The target is a DUF6898 domain-containing protein from Rhodospirillaceae, possibly a single domain of it: MSRHPGYSPTGRQVLFEFVYQGAYVKVSAIDPETGTEVSIVGDPTRGREALKWVAANKLAYVLKRGGAKGGGATR

The starting binder is a 92-residue miniprotein: SLLFLSRKDAIRFLRENLKDAKPNPKLKFKLNPKDDDDVEHMANQMMGALGGDDKVKVAEKRLREIFRLFMKEDFLFSDKMADEFISFVKSQ

Predicted starting complex, target first:
Amino acid sequence: MSRHPGYSPTGRQVLFEFVYQGAYVKVSAIDPETGTEVSIVGDPTRGREALKWVAANKLAYVLKRGGAKGGGATR
Amino acid sequence: SLLFLSRKDAIRFLRENLKDAKPNPKLKFKLNPKDDDDVEHMANQMMGALGGDDKVKVAEKRLREIFRLFMKEDFLFSDKMADEFISFVKSQ
Repeated sequence: MSRHPGYSPTGRQVLFEFVYQGAYVKVSAIDPETGTEVSIVGDPTRGREALKWVAANKLAYVLKRGGAKGGGATR
Repeated sequence: SLLFLSRKDAIRFLRENLKDAKPNPKLKFKLNPKDDDDVEHMANQMMGALGGDDKVKVAEKRLREIFRLFMKEDFLFSDKMADEFISFVKSQ
């Protein structure tokens, strides 16, 4: 419903979703190519762009770690 | 009251206190607290969620709740672990 395009640190297109949980926000980053989804929880007063970057970094790490540790076959 | 958390202390806490933590079974990928790269990544994520890089100043109640929510994304979590984290930060 509220997914927003953006980019990861590697320039890959990423979709973001924000769910506010009281004074905190859960930010999900989704790789549309693989369907991989990760989430972080952060302080909404830090601004959406900073939290998107944190979530995108987690996604990039998980995609890289999955490849290195026998997950996806991207190298 | 305000607490200080450094990235180095976050790494040390996570390394020392998550060795036996059980991953959240709902996740397809799982972070391994015995893997130094995973621990460093988690600390960087925590610092970023708090709005800092190498150091952050944050109210105790806010730090506790962000830590609680942060840990619950990746691990089976107990409120005892949040108490231990706050005690650790206060001792630094």

The site on the target has a helical side, which includes V54, N57, K58, Y61, V62 and R65, and a side made of strands, which includes Y24, K26, V38 and V41. The target's D43 and K69 lie in loops. At the start, the binder's second helix faces mainly the helical side, and its third helix mainly the strands.

All structures and binding outcomes here come from computation, not experiment. Each design is made from, and compared with, the best one so far, called the template.

## Design 1: L69I

What happens when L69I swaps leucine for its isomer in the binder's third helix?

The modelled interaction gets weaker. In the template, L69 rests against Y24 and V41 on the target's strands. With isoleucine, the binder cannot be placed reliably, so its new contacts are unknown. Isoleucine branches closer to the backbone, and it may suit the helix or this surface less well despite being just as large. The starting design remains the template.

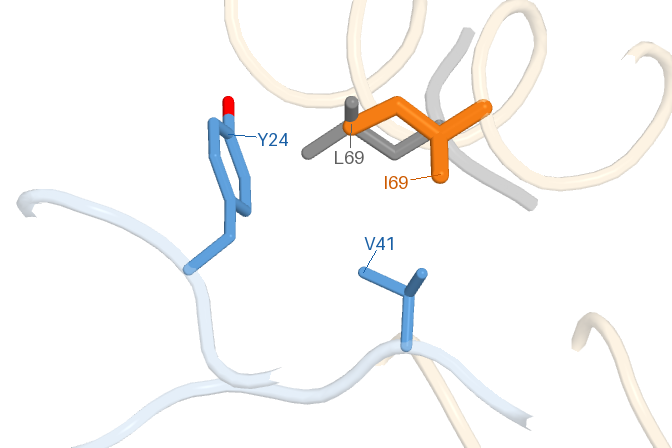
L69I beside target Y24 and V41, with the old side chain in gray, the new one in orange and target residues in blue. Here and below, any dashes link polar atoms that lie close in one sampled model; only those that persist from model to model count as bonds in the text.

## Design 2: G51Q and D74Y

How does the binder fare with G51Q in a loop and D74Y in its third helix?

It is a poorer predicted binder. The backbone of G51 originally hydrogen-bonds to target R46, while D74 forms a salt bridge with target K58. The changed complex is too uncertain to inspect. Losing glycine's flexibility or aspartate's charge could be responsible, but the pair cannot tell us which. Neither change is kept.

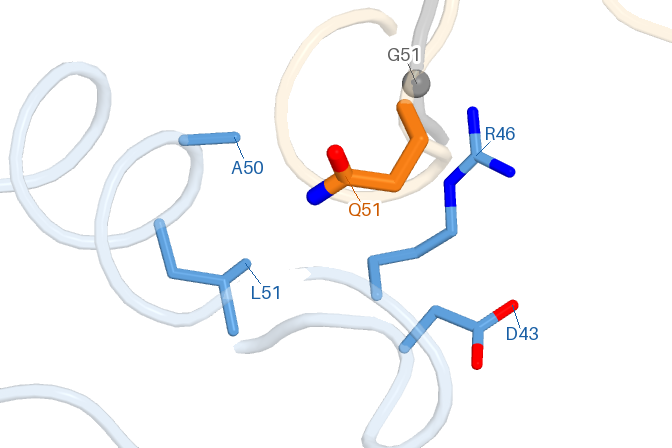
G51Q with target D43, R46, A50 and L51.

## Design 3: K61D

What does reversing a charge with K61D do in the binder's third helix?

The predicted effect is negative. Neither lysine nor aspartate holds a lasting contact with the target here, so the contacts do not explain the result. Aspartate's low preference for helices is one possible cause. The template keeps its lysine.

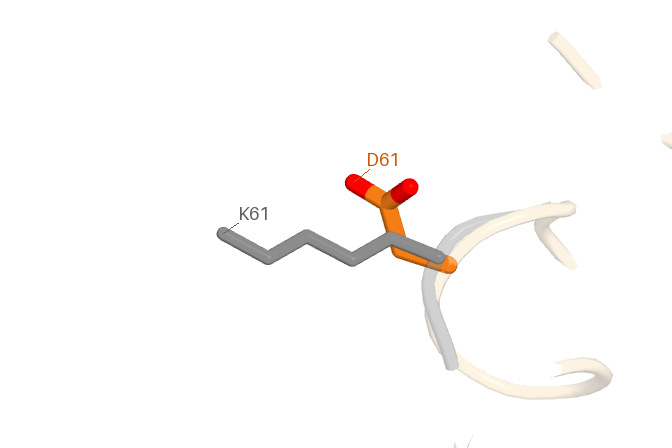
K61D, with no target residue near enough to be drawn.

## Design 4: H41I and L69I

What follows when H41I, in the binder's second helix, accompanies L69I?

The pair weakens the modelled interaction and is dropped. The template's H41 lies against target K58 and Y61, and its L69 against target Y24 and V41, but the variant has no dependable placement. Since L69I does the same by itself, this design says little about isoleucine at position 41.

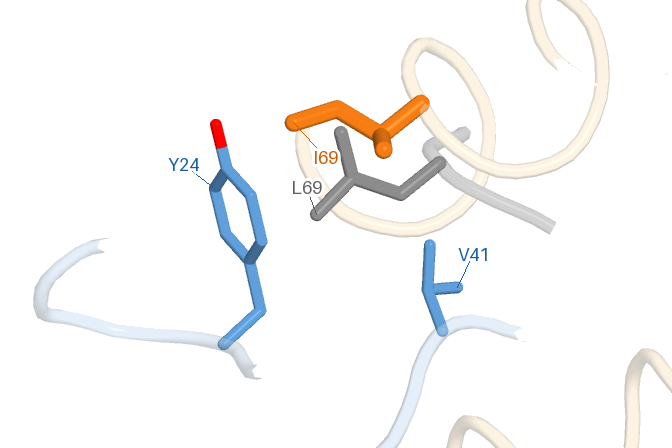
L69I with target Y24 and V41.

## Design 5: H41F

What comes of H41F, which puts phenylalanine in the binder's second helix?

The modelled interaction gets much stronger. F41 keeps histidine's contacts with target K58 and Y61 and also reaches N57. A larger, nonpolar ring probably fits better against the tyrosine ring and the hydrocarbon stem of the lysine. Packing also appears elsewhere: binder L31 meets target Y61, binder Q45 meets target V54, and binder I66 meets target D43. This design becomes the template.

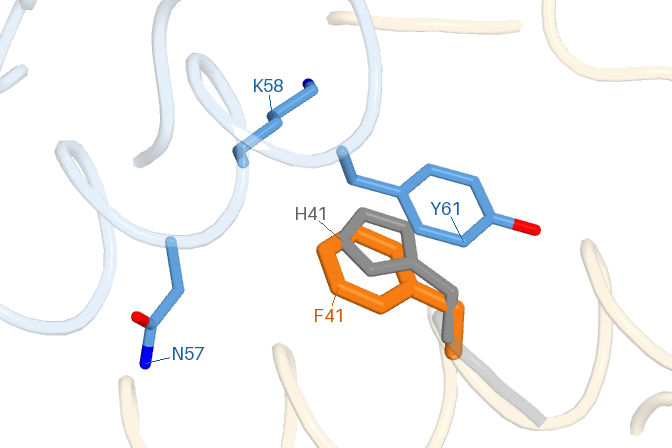
H41F with target N57, K58 and Y61.

## Design 6: R62Q

How does the new template respond to R62Q in its third helix?

The result is a far poorer predicted binder. R62 forms a salt bridge with target D43, lies against Y24 and hydrogen-bonds to the backbone of A23. Glutamine offers only a hydrogen bond to D43, and binder Q45 also stops packing against target V54. In this template, arginine's reach and charge appear to matter, and it stays.

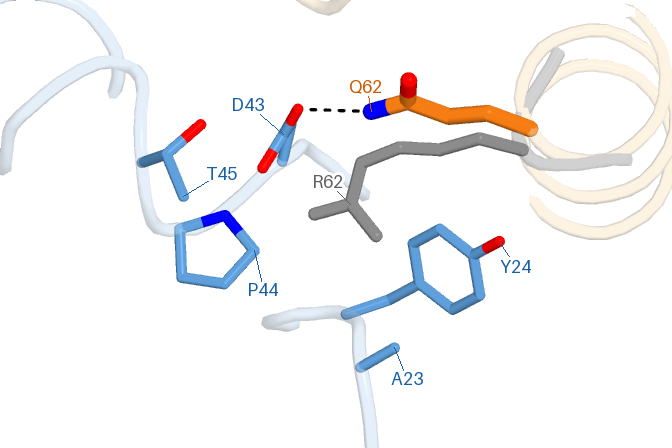
R62Q with target A23, Y24, D43, P44 and T45.

## Design 7: D37Q

What is the effect of D37Q, which removes a negative charge from the binder's second helix?

Predicted binding is about the same. D37 only grazes target Y61, whereas glutamine settles against that ring and hydrogen-bonds to target R65. Added contacts need not improve a design, perhaps because holding a flexible polar side chain in place has its own cost. The change is not carried forward.

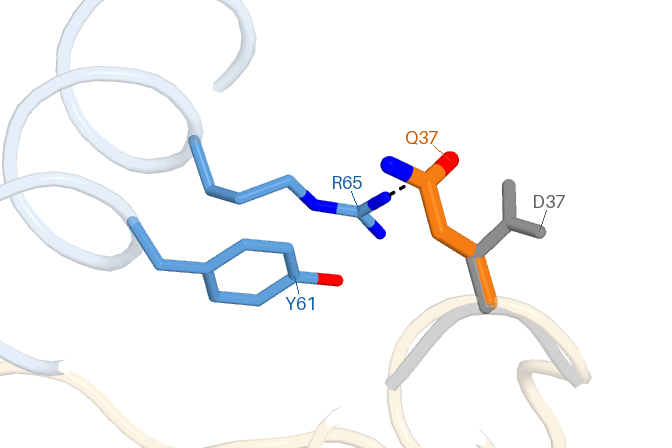
D37Q with target Y61 and R65.

## Design 8: E73D

What happens when E73D shortens an acidic side chain in the binder's third helix?

The predicted effect is strongly negative. E73 lies against target K26 and V41 and forms a salt bridge with K26. Aspartate loses the bridge and merely brushes target V41 and R75. Binder Q45 and R62 lose their packing against target V54 and Y24, respectively, and a backbone hydrogen bond to target R46 passes from binder L50 to G48. Since the charge is unchanged, reach is the likely issue. E73 stays.

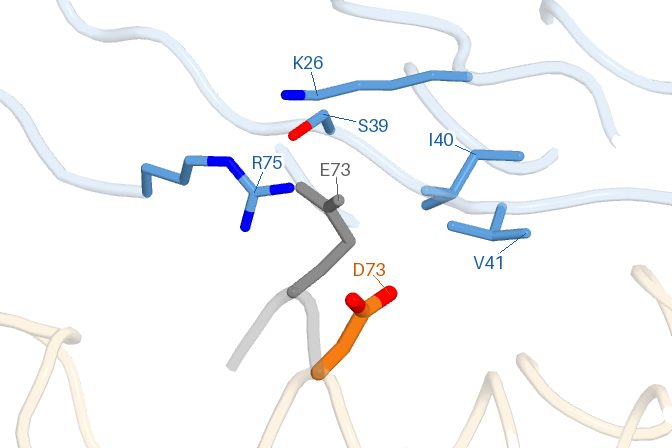
E73D with target K26, S39, I40, V41 and R75.

## Design 9: L31I and E73G

Where do L31I, in a binder loop, and E73G, in the third helix, leave the design?

They make the modelled interaction much weaker. L31 touches target Y61 and E73 pairs with target K26, but neither replacement maintains a contact. Binder F29 now meets target Y61, while binder Q45, L50 and R62 lose the same contacts as with E73D. That resemblance suggests a need for glutamate, though L31I may share the blame. Both changes are discarded.

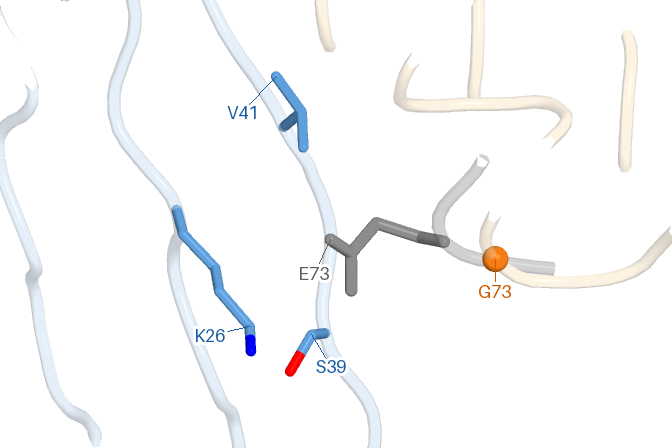
E73G with target K26, S39 and V41.

## Design 10: K28R and R62S

What results from combining K28R in a binder loop with R62S in the third helix?

This design is a poorer predicted binder. K28 rests against target R75, whereas R28 only skims T74. Serine gives up the bonds that R62 makes to target D43 and A23 and hardly reaches Y24. The salt bridge from binder D35 to target K69 also disappears. Losing R62 is a plausible cause, but neither change is tested alone. The template stands.

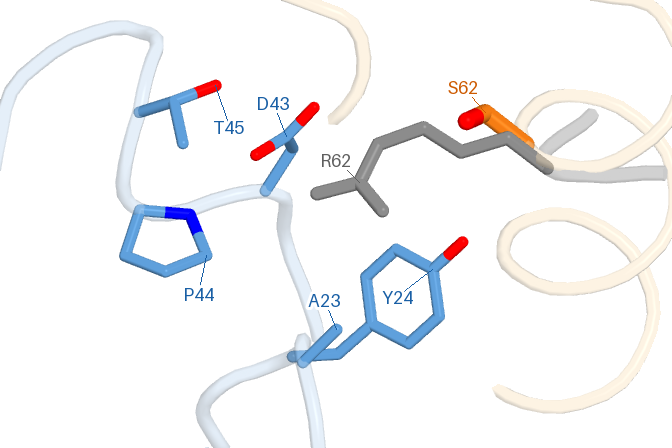
R62S with target A23, Y24, D43, P44 and T45.

## Design 11: F29Y and F70N

How do F29Y, in a binder loop, and F70N, in the third helix, affect the complex?

Together they strengthen the modelled interaction. F29 lies against target V62 and R65, while Y29 spans V62 and the strand residue V38. At position 70, packing against target I40 gives way to contact with V41 and a hydrogen bond to its backbone, a natural partner for asparagine's amide.

Binder K28 also engages target T34 and G35, and binder D38 gains a salt bridge with target K69. Some packing at target Y61 and V54 is lost, as is the bond from binder L50 to target R46. The credit cannot be divided between the changes, and both join H41F in the template.

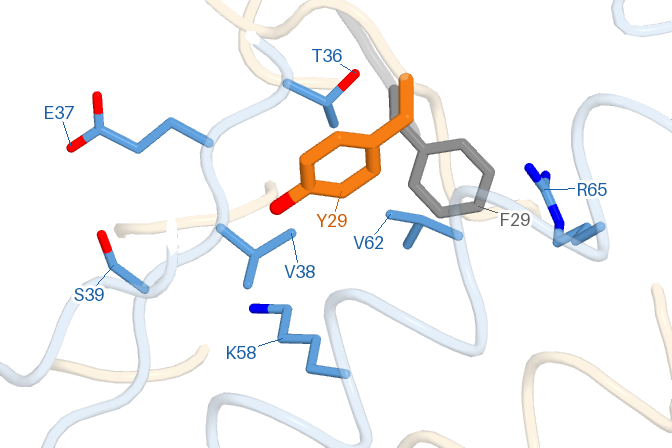
F29Y with nearby target residues, including V38, K58, V62 and R65.

## Design 12: D38Y

What does an aromatic ring do when D38Y places it in the binder's second helix?

Its predicted effect is negative. D38 hydrogen-bonds to target Y61 and forms salt bridges with R65 and K69, whereas tyrosine simply leans on Y61. Binder D37 picks up a bridge to target R65, but binder K28 and K30 lose their contacts. A small acid seems better matched to this basic patch, and D38 is retained.

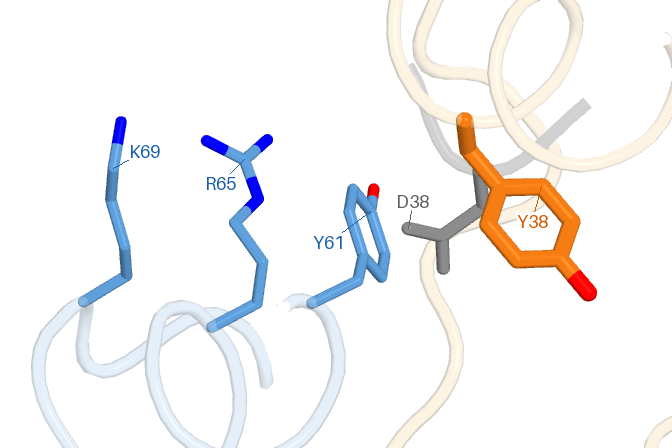
D38Y with target Y61, R65 and K69.

## Design 13: Y29W and N32H

What happens with the binder loop changes Y29W and N32H?

The predicted effect is roughly neutral. Tryptophan keeps tyrosine's contacts with target V38 and V62, adds K58 and hydrogen-bonds to the backbone of E37. Position 32 makes only glancing contact with target R65 either way. Binder K28 no longer meets target G35, and binder D38 loses its bridge to target K69, which may offset the gains. Neither change is adopted.

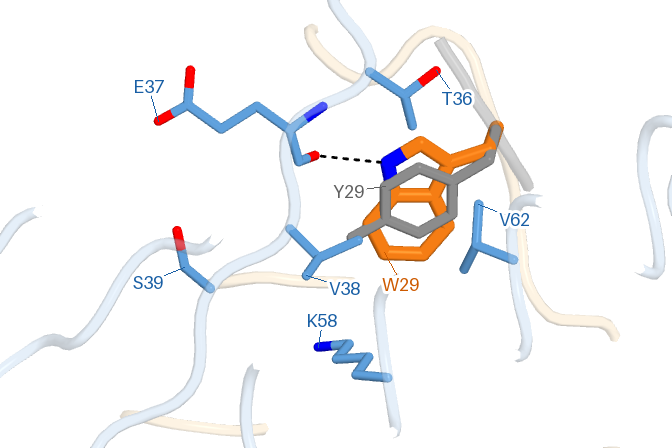
Y29W with nearby target residues, including E37, V38, K58 and V62.

## Design 14: D38Q

How does the binder fare when D38Q puts a neutral amide in its second helix?

The modelled interaction weakens. Glutamine touches target Y61 and R65 but makes none of aspartate's hydrogen bonds or salt bridges. Binder D35 gains a bridge to target R65, while binder K28 and K30 again lose their contacts. Both replacements tried here are larger and uncharged, so charge, compactness or both probably favor D38, which stays.

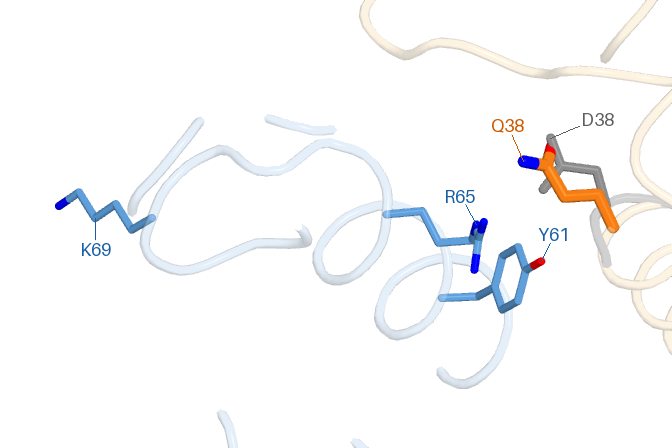
D38Q with target Y61, R65 and K69.

## Design 15: R62Q

What does R62Q do in the third helix now that the template carries Y29 and N70?

This time the modelled interaction holds about steady. Arginine's salt bridge to target D43 and its contact with Y24 are lost, but glutamine both hydrogen-bonds to D43 and rests against it. Binder K28 loses its bond to target T34. The contrast with Design 6 suggests that a change's cost depends on the surrounding sequence, with the newer contacts perhaps making arginine less necessary. The template keeps R62.

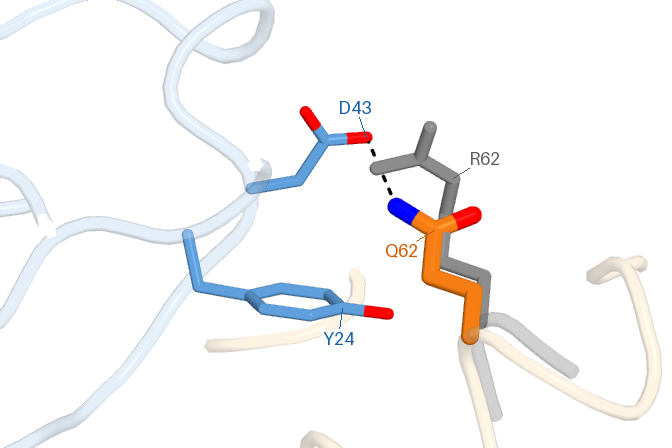
R62Q with target Y24 and D43.

## Design 16: K57L

What follows from K57L, which makes a position in the binder's second strand nonpolar?

The design is a comparable predicted binder. Neither side chain has a persistent contact with the target, which is consistent with the lack of effect. The template is unchanged.

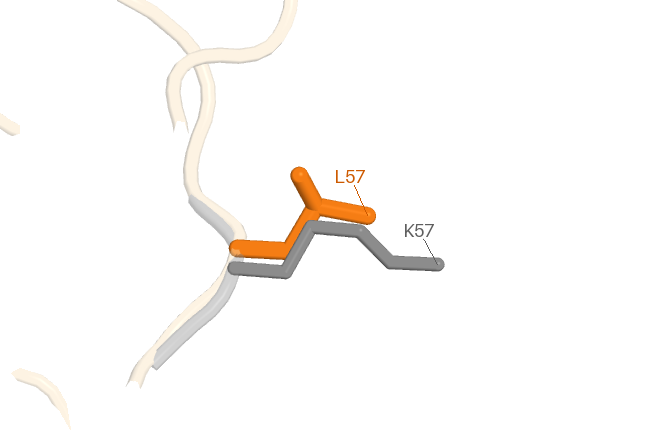
K57L, with no target residue close enough to show.

## Design 17: F41L

What happens when F41L exchanges a ring for a branched side chain in the binder's second helix?

Predicted binding changes little. Leucine keeps the contacts with target K58 and Y61 but not N57. Binder Q45 moves its hydrogen bond from target V54 to K58 and meets I40, while binder L31 leaves target Y61 and binder D38 loses its bridge to target K69. Nonpolar packing, more than aromaticity, therefore seems to be what position 41 needs. F41 remains in the template.

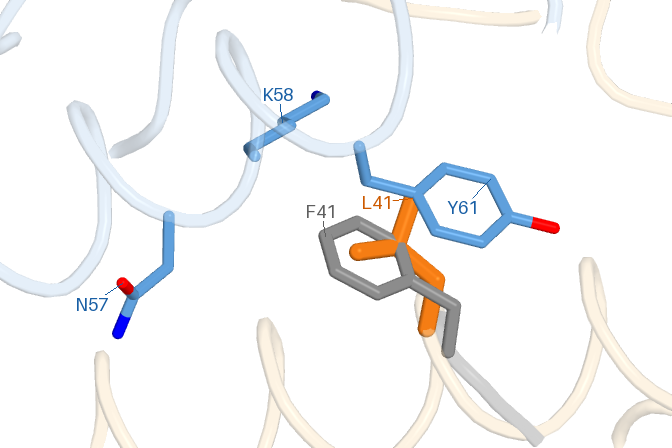
F41L with target N57, K58 and Y61.

## Design 18: D74P

What is the result of D74P in the binder's third helix?

The predicted effect is negative. Aspartate's salt bridge to target K58 is gone, and proline makes no stable contact in its place. The binder shifts on the target, with its K28 leaving target T34 and G35 and its L31 leaving target Y61. The lost charge and proline's restricted backbone could each contribute. D74 is kept.

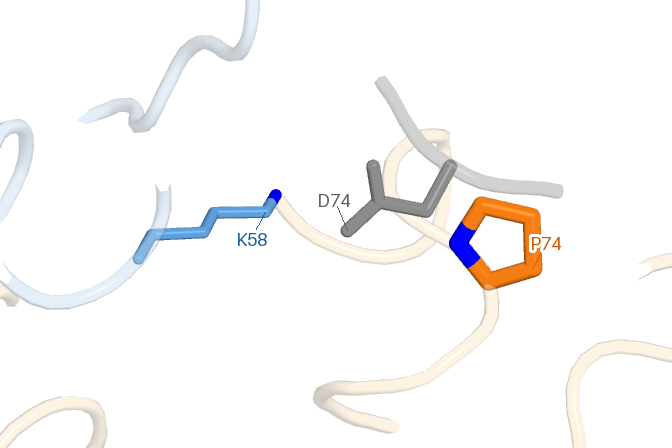
D74P with target K58.

## The resulting binder

The best design overall is Design 11, which carries F29Y, H41F and F70N: SLLFLSRKDAIRFLRENLKDAKPNPKLKYKLNPKDDDDVEFMANQMMGALGGDDKVKVAEKRLREIFRLNMKEDFLFSDKMADEFISFVKSQ

It is a far better predicted binder than the starting design, and its interface is modelled with confidence.

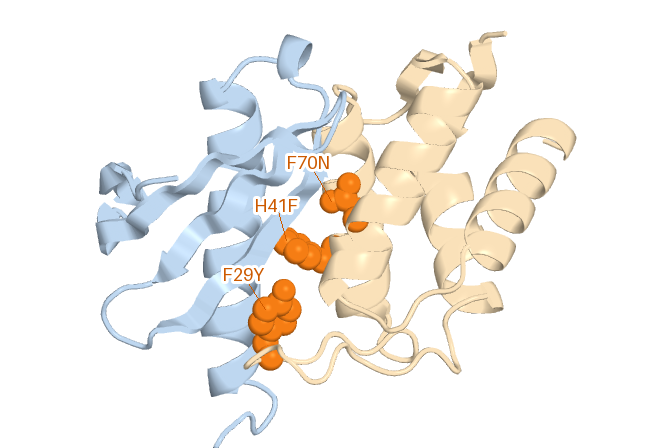
The whole final complex, with the target in pale blue, the binder in pale orange and the side chains that differ from the start as orange spheres.

## What this target wants

On the target's helical side, the predictions favor a nonpolar side chain at binder position 41, phenylalanine or leucine, against target K58 and Y61. They also favor acids facing the basic residues there: binder D38 for target R65 and K69, and binder D74 for target K58. A large aromatic at binder position 29 spans target V62 and V38, although tyrosine's benefit is seen only together with N70.

Along the strands, the predictions favor binder L69 against target Y24 and V41, binder N70 at the backbone of target V41, and a glutamate at binder position 73 long enough to reach target K26. Arginine is the safest choice at binder position 62, opposite target D43, with glutamine matching it only once Y29 and N70 are present.

The changes to avoid, by these predictions, are shortening binder E73, replacing D38 with a larger neutral residue, and placing isoleucine at 69, proline at 74 or aspartate at 61. Extra contacts alone, as at binder position 37, do not ensure a better predicted binder.